# Designing a minibinder against ribose 5-phosphate isomerase B

A phenylalanine sits on a surface loop of bacterial ribose 5-phosphate isomerase B, an aromatic ring in a site rich in aspartates and arginines. Here we follow a 70-residue minibinder against that site. All structures and binding outcomes below are computed predictions, not laboratory measurements.

Target sequence: MKIAIAADHAAFDMKNELVAFLRESGNQVDDLGPFSADRVDYPDFAARACARVADKSVHRVVLVCGSGIGMAMSANKISGCRAVVAHNSWEAEMARRHNDANVICFGSRSMGIDVVKQSLAVFIATEFDGGRHTGRVAKMSKLDGSAISDVPGE

Starting binder: MTLEEAKKELVKKGNGVTPEQADTFIKKMDELKKSGKLESEKAKVYKEVGANSNAAQMAGIDIEEKFFKQ

A model of the two together, with the target as the first chain:
Amino acid sequence: MKIAIAADHAAFDMKNELVAFLRESGNQVDDLGPFSADRVDYPDFAARACARVADKSVHRVVLVCGSGIGMAMSANKISGCRAVVAHNSWEAEMARRHNDANVICFGSRSMGIDVVKQSLAVFIATEFDGGRHTGRVAKMSKLDGSAISDVPGE
Amino acid sequence: MTLEEAKKELVKKGNGVTPEQADTFIKKMDELKKSGKLESEKAKVYKEVGANSNAAQMAGIDIEEKFFKQ
Repeated sequence: MKIAIAADHAAFDMKNELVAFLRESGNQVDDLGPFSADRVDYPDFAARACARVADKSVHRVVLVCGSGIGMAMSANKISGCRAVVAHNSWEAEMARRHNDANVICFGSRSMGIDVVKQSLAVFIATEFDGGRHTGRVAKMSKLDGSAISDVPGE
Repeated sequence: MTLEEAKKELVKKGNGVTPEQADTFIKKMDELKKSGKLESEKAKVYKEVGANSNAAQMAGIDIEEKFFKQ
């Protein structure tokens, strides 16, 4: 699977471990940085990575910061991105099956690497269920501003 | 895009990236592309160049995508 990954400086080490883990599992991983532990602004890295799933050049995006929260907030402002902060493999599975999540976020300070690896493996392997969830995801996608614009009679 | 155009863009967009740092970055990234090692070793180039500000890394990632991954 094609995957883009990015972090901020607080998650630099976790990002590098997840890159290795994903590649060992047979994925094509595009590491979008950062490439040192020097302070950076996580929204810039979220935007760069999320553009890749929004334009469909990758299948999934992985974002890591101290808590994962800022990454998810940033990702969800980008049209075509559906981001989740997953604290366990059950949340990662449900986000895929029910919400067609294409971005998963983790916290390097709040989550252990073993739970993150388990959740990530489930996120990569789990397909969207479709069915009754398709219409709900479509409604969620319309909330991104372009879907809310008032176009009377059209 | 030429190597000189990529160097100029990196200096312009990177906050504090010197022409010497940009030249080293572009040269080393081109060598990695030609040897098939770009993705596996690019992190080393970012570290060696030492232009690690937010703006510098963003500019480097932009140049990597536009010039070396096409």

That phenylalanine is target F35, and A43 and Y46 from the binder's third helix rest against it. The binder's fourth helix lays N54, Q57, M58, I61 and D62 across the neighboring surface, while binder K42 and K69 form salt bridges with target D30. A script picks the substitutions, and each variant is built on the running best and compared with it.

1. For Q57->G + M58->W, the model predicts impaired binding. In the starting design, binder Q57 touches target P34 and hydrogen bonds to the F35 backbone, while binder M58 lies against target D44, F45 and R48. The variant has no reliable pose. Glycine removes a side chain and tryptophan adds considerable bulk, so either could be responsible. The starting design remains the running best.

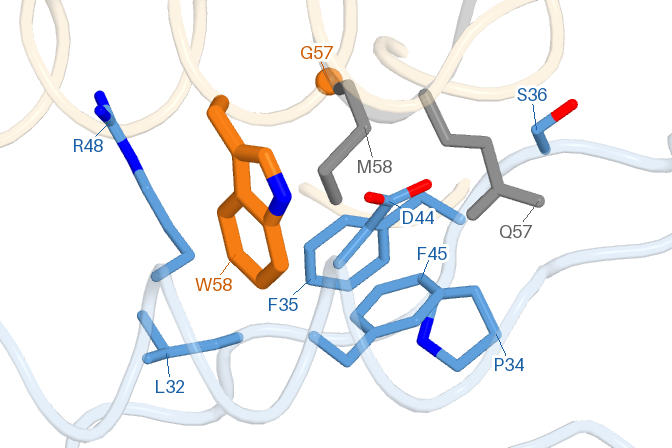
Q57->G + M58->W near target P34, F35, D44, F45 and R48, with old side chains gray, new ones orange and target residues blue. The close-ups each come from a single predicted structure, whose polar contacts are dashed; the text follows the consensus of the predictions, so the two can differ.

2. When M58->F is applied, contact with the target is expected to weaken. The model cannot place this variant with confidence, so its new contacts are unknown. A flexible methionine may fit among target D44, F45 and R48 in a way that a rigid ring cannot. The binder keeps M58.

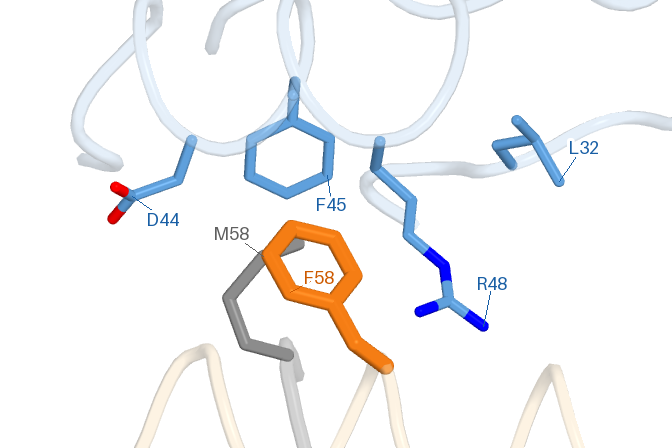
M58->F beside target L32, D44, F45 and R48.

3. I61->L appears beneficial to predicted binding. On the binder's fourth helix, leucine keeps isoleucine's contacts with target L32 and R48 and also reaches F35. The two side chains are the same size, but leucine branches farther from the backbone, which may suit this largely nonpolar patch and generally suits a helix. This variant becomes the running best.

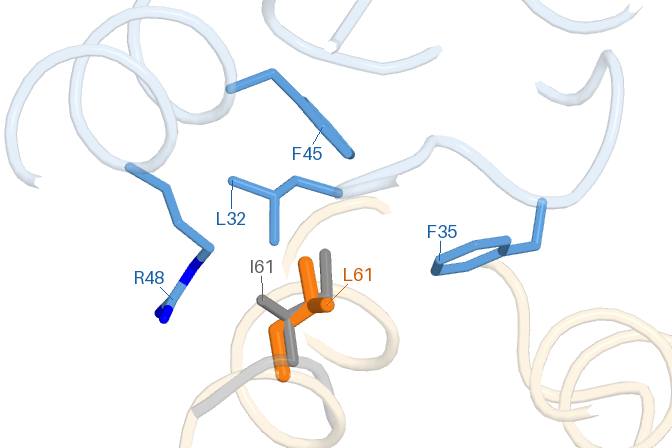
I61->L beside target L32, F35, F45 and R48.

4. If the binder is given Y46->H + N52->I, it is predicted to bind worse. Binder Y46 normally leans on target F35, and N52, in a binder loop, touches target S36 and D38. No dependable pose emerges for the variant. Histidine offers a smaller, more polar ring, and isoleucine brings a greasy group to polar neighbors, but their effects cannot be separated. Neither is kept.

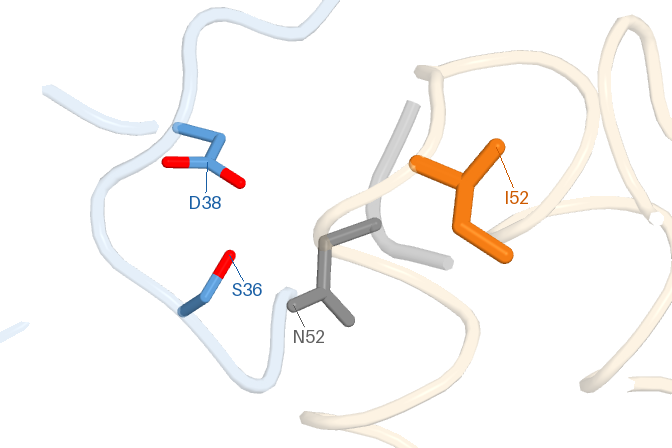
N52->I near target S36 and D38, with the variant laid onto the earlier design's pose.

5. Binding-wise, the N54->Q variant is predicted to be improved. Like asparagine, glutamine touches target V40 and hydrogen bonds to D44 and the D41 backbone, but it trades packing against D41 for packing against F45. Its extra methylene plausibly lets it reach that ring while keeping the amide engaged. Elsewhere, binder M58 gains packing against target R48, and binder N52 slips away from target D38. Q54 joins the running best.

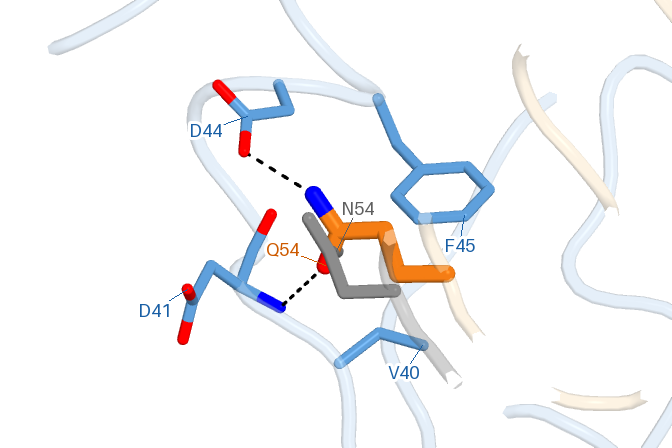
N54->Q among target V40, D41, D44 and F45.

6. Model output for L61->I + E65->K points to impaired binding. Isoleucine still meets target L32, F35 and R48. One turn along the binder helix, lysine turns an unfavorable pairing with target D55 into a salt bridge, but lies against the positive target R52. Binder Q54 gains packing with target D41, while binder N52 loses target S36 and binder M58 loses its backbone hydrogen bond to target R48. These mixed changes single out neither substitution, and both are dropped.

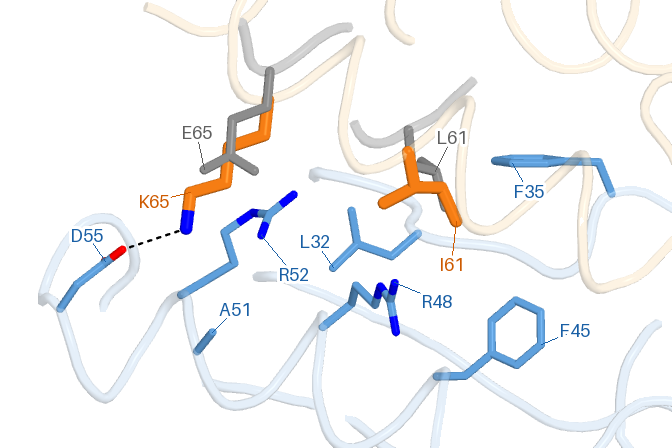
L61->I + E65->K with target L32, F35, R48, R52 and D55.

7. With L61->I applied alone, modelled binding weakens greatly. Isoleucine holds on to target L32 and F35 but loses R48. The contacts it makes vary from one design to another, so that loss cannot be the whole explanation. Still, variants 3, 6 and 7 are all consistent with a preference for leucine's shape, and the binder keeps L61.

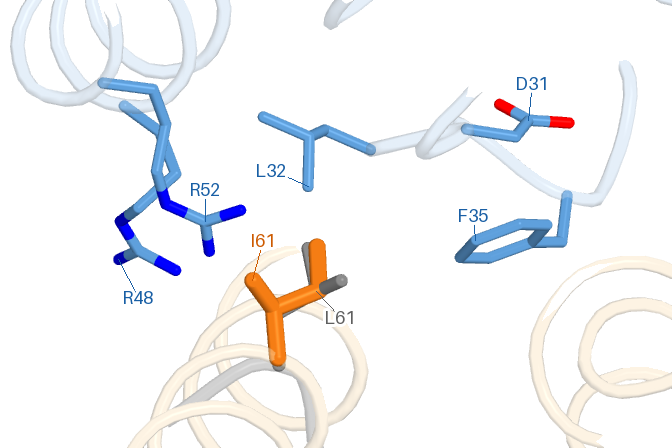
L61->I near target L32, F35, R48 and R52.

8. L61->F appears detrimental to computed binding. The ring touches the same target residues as leucine: L32, F35 and R48. Around it, binder E65 gains a salt bridge to target R48, but binder M58 loses its backbone hydrogen bond to that arginine, and binder K42 no longer rests against target D31. The larger side chain may nudge its neighbors out of place. The running best is unchanged.

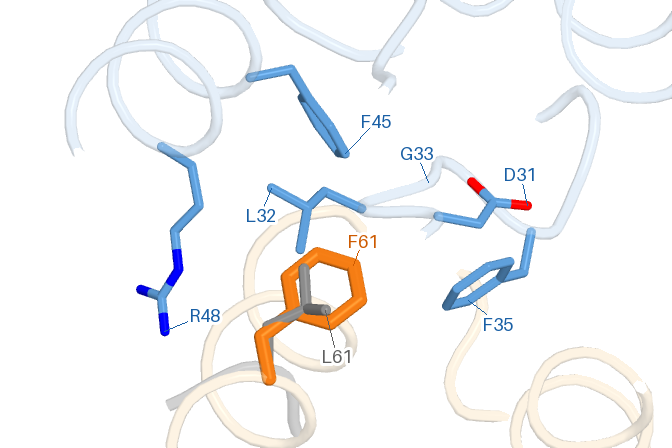
L61->F with target D31, L32, F35, F45 and R48.

9. Given Q57->F + M58->K, the binder is expected to bind far worse. Its position on the target becomes uncertain, leaving only chemistry to reason from. Phenylalanine cannot reproduce glutamine's side-chain hydrogen bond to the target F35 backbone, and lysine would put a positive charge where methionine lies against target F45 and R48. Either could be costly, and neither is carried forward.

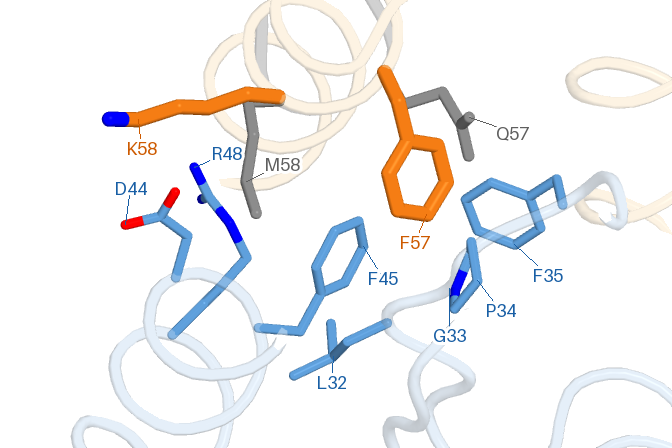
Q57->F + M58->K near target P34, F35, D44, F45 and R48, with the variant overlaid on the earlier design's pose.

10. In predicted binding, the E39->P + L61->S variant is severely impaired. E39, in the binder's third helix, touches target Q28 and hydrogen bonds through its backbone to target R23. The variant yields no trustworthy pose for comparison. Proline may distort that helix, and small, polar serine is unlikely to cover target L32 and F35 as leucine does. Both are discarded.

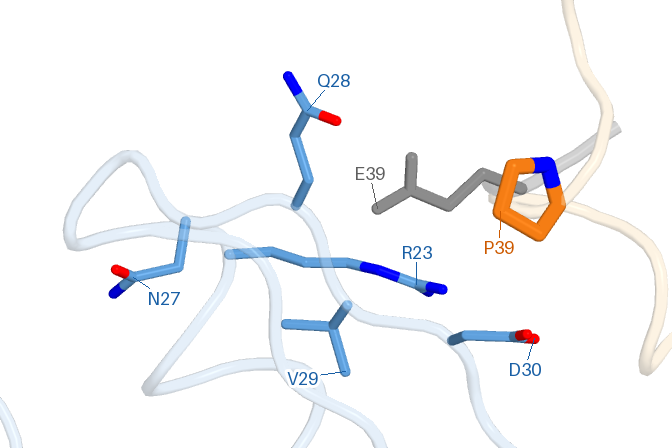
E39->P near target R23, Q28 and D30.

11. For E39->N + Q57->N, the model predicts improved binding. Binder N39 keeps the backbone hydrogen bond to target R23 and touches D30 instead of Q28, perhaps more comfortably without a negative charge. Binder N57 moves its hydrogen bond from the backbone of target F35 to that of L32, and leaves P34 to nestle against F35 and F45. Binder E65 gains a salt bridge to target R48, while binder L61 loses target F35. Neither substitution is tested alone, and they enter the running best together.

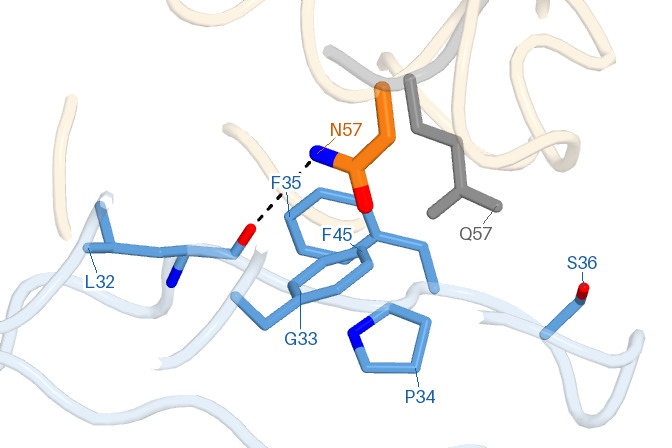
Q57->N among target L32, P34, F35 and F45.

12. When M58->Q is applied, predicted binding weakens sharply. Glutamine keeps the backbone hydrogen bond to target R48 and adds one from its side chain, but methionine's packing against target D44, F45 and R48 disappears. The side chains are similar in length, which suggests that nonpolar surface is worth more here than an added hydrogen bond. Methionine stays.

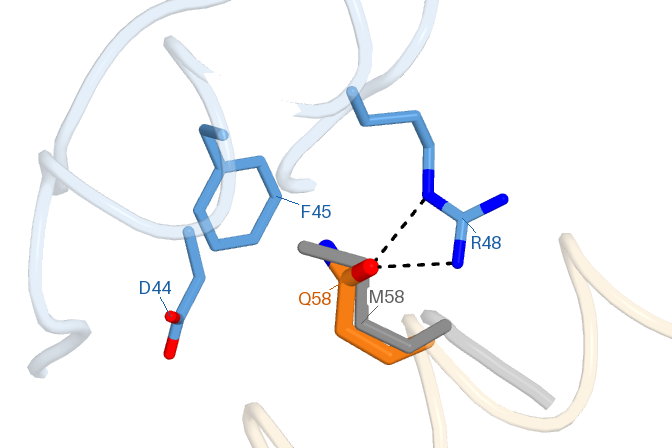
M58->Q beside target D44, F45 and R48.

13. N15->K appears inconsequential for predicted binding. This position lies in a binder loop, where neither asparagine nor lysine makes lasting contact with the target, so the new charge presumably has nothing to act on. The substitution is not adopted.

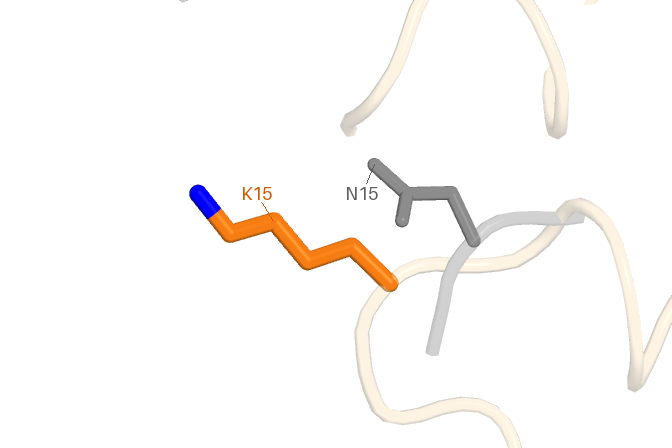
N15->K, with no target residue close enough to draw.

14. If the binder is given Q54->T + N57->Q, it is predicted to bind much worse. Threonine keeps the hydrogen bond to the target D41 backbone and touches D44, but loses the D44 hydrogen bond and the packing against V40 and F45. Binder Q57 returns to target P34 and the F35 backbone while still touching F45. Binder L61 regains target F35, and binder E65 loses its bridge to target R48. Threonine's short reach is a plausible cause, though either substitution could contribute. Neither is kept.

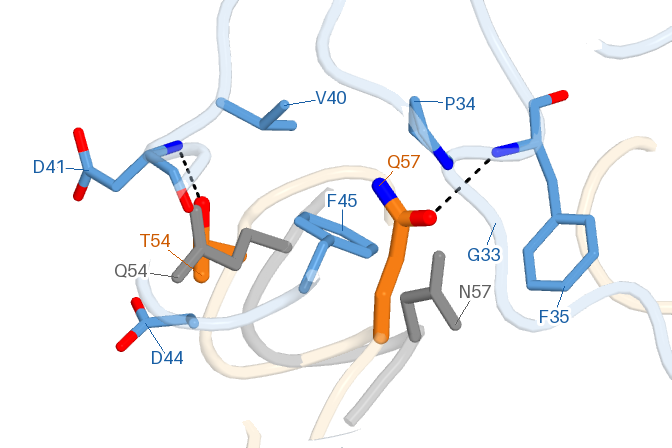
Q54->T + N57->Q with target P34, F35, V40, D41, D44 and F45.

15. Binding-wise, the S40->E + F67->V variant is computed to be improved. Binder position 40, on the third helix, only grazes target R23 as either serine or glutamate. Binder position 67, on the fourth, has no persistent target contact before or after. Glutamate might feel some attraction to the arginine, but the contacts do not explain the gain. Both substitutions join the running best.

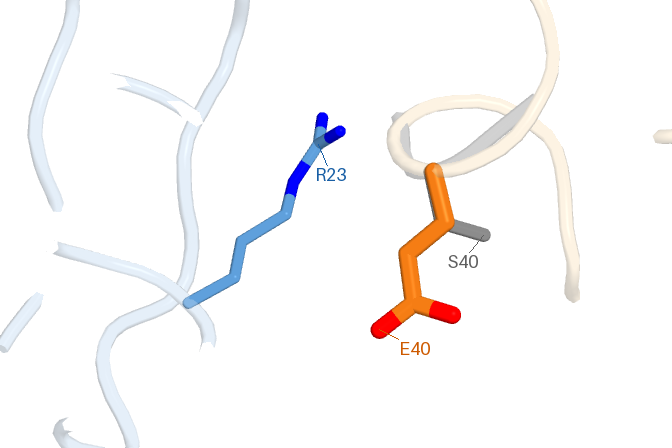
S40->E near target R23.

16. Model output for L3->K indicates essentially unaltered binding. Neither side chain engages the target from this spot in the binder's first helix. The interface does shuffle: binder N57 switches its hydrogen bond from the target L32 backbone to that of F35 and leaves F45, while binder L61 gains target F35 and loses a backbone hydrogen bond to R48. The two arrangements may be nearly equivalent. The binder retains L3.

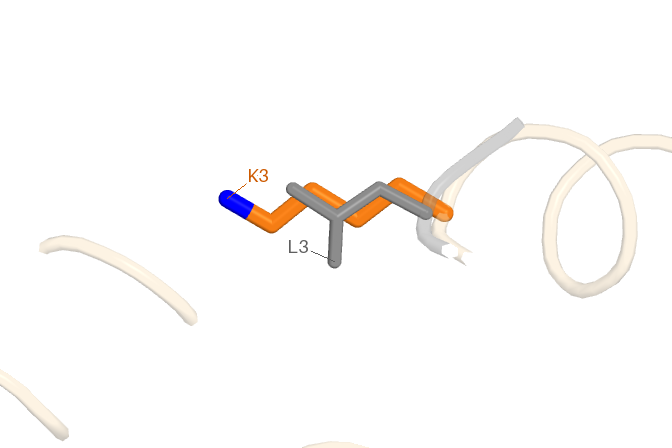
L3->K, with no target residue near enough to show.

17. When M58->Q is applied to the current running best, contact with the target is expected to weaken greatly. As in variant 12, glutamine hydrogen bonds to target R48 but gives up the packing against D44, F45 and R48. This time binder L61 also loses its backbone hydrogen bond to target R48. A large drop in both backgrounds supports the inference that methionine's packing matters, and the substitution is rejected.

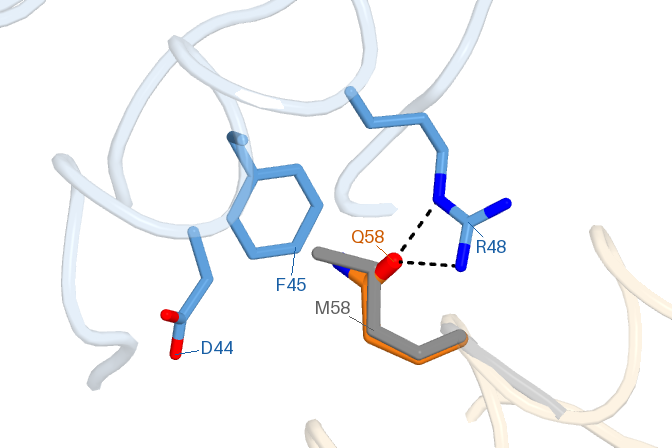
M58->Q with target D44, F45 and R48.

The overall best is variant 15, which carries E39->N + S40->E + N54->Q + Q57->N + I61->L + F67->V. It is predicted to bind far better than the starting design, and its interface is modelled with confidence.

Final binder: MTLEEAKKELVKKGNGVTPEQADTFIKKMDELKKSGKLNEEKAKVYKEVGANSQAANMAGLDIEEKVFKQ

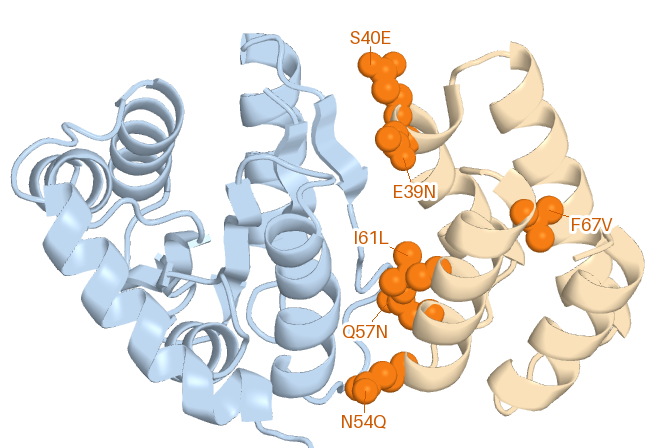
The final complex, with the target pale blue, the binder pale orange and side chains that differ from the start as orange spheres.

So what does this target want? The predictions favor a binder helix that covers target L32, F45 and R48 with nonpolar side chains of the appropriate shape. That means flexible methionine at binder position 58 and leucine at 61. Beside them, amides combine packing with hydrogen bonds: glutamine at binder position 54 spans target V40, D41, D44 and F45, and asparagine at binder position 57 reaches the backbone of the target loop, though its support comes only in combination with E39->N.

Around that center, the favored design keeps binder A43 and Y46 against target F35 and matches charges, with binder K42 and K69 facing target D30, and binder D62 and E65 facing target R48. The predictions disfavor glutamine or phenylalanine at binder position 58, and isoleucine or phenylalanine at 61. Proline at binder position 39, threonine at 54, lysine or tryptophan at 58 and serine at 61 also look risky, although each appears only alongside another substitution.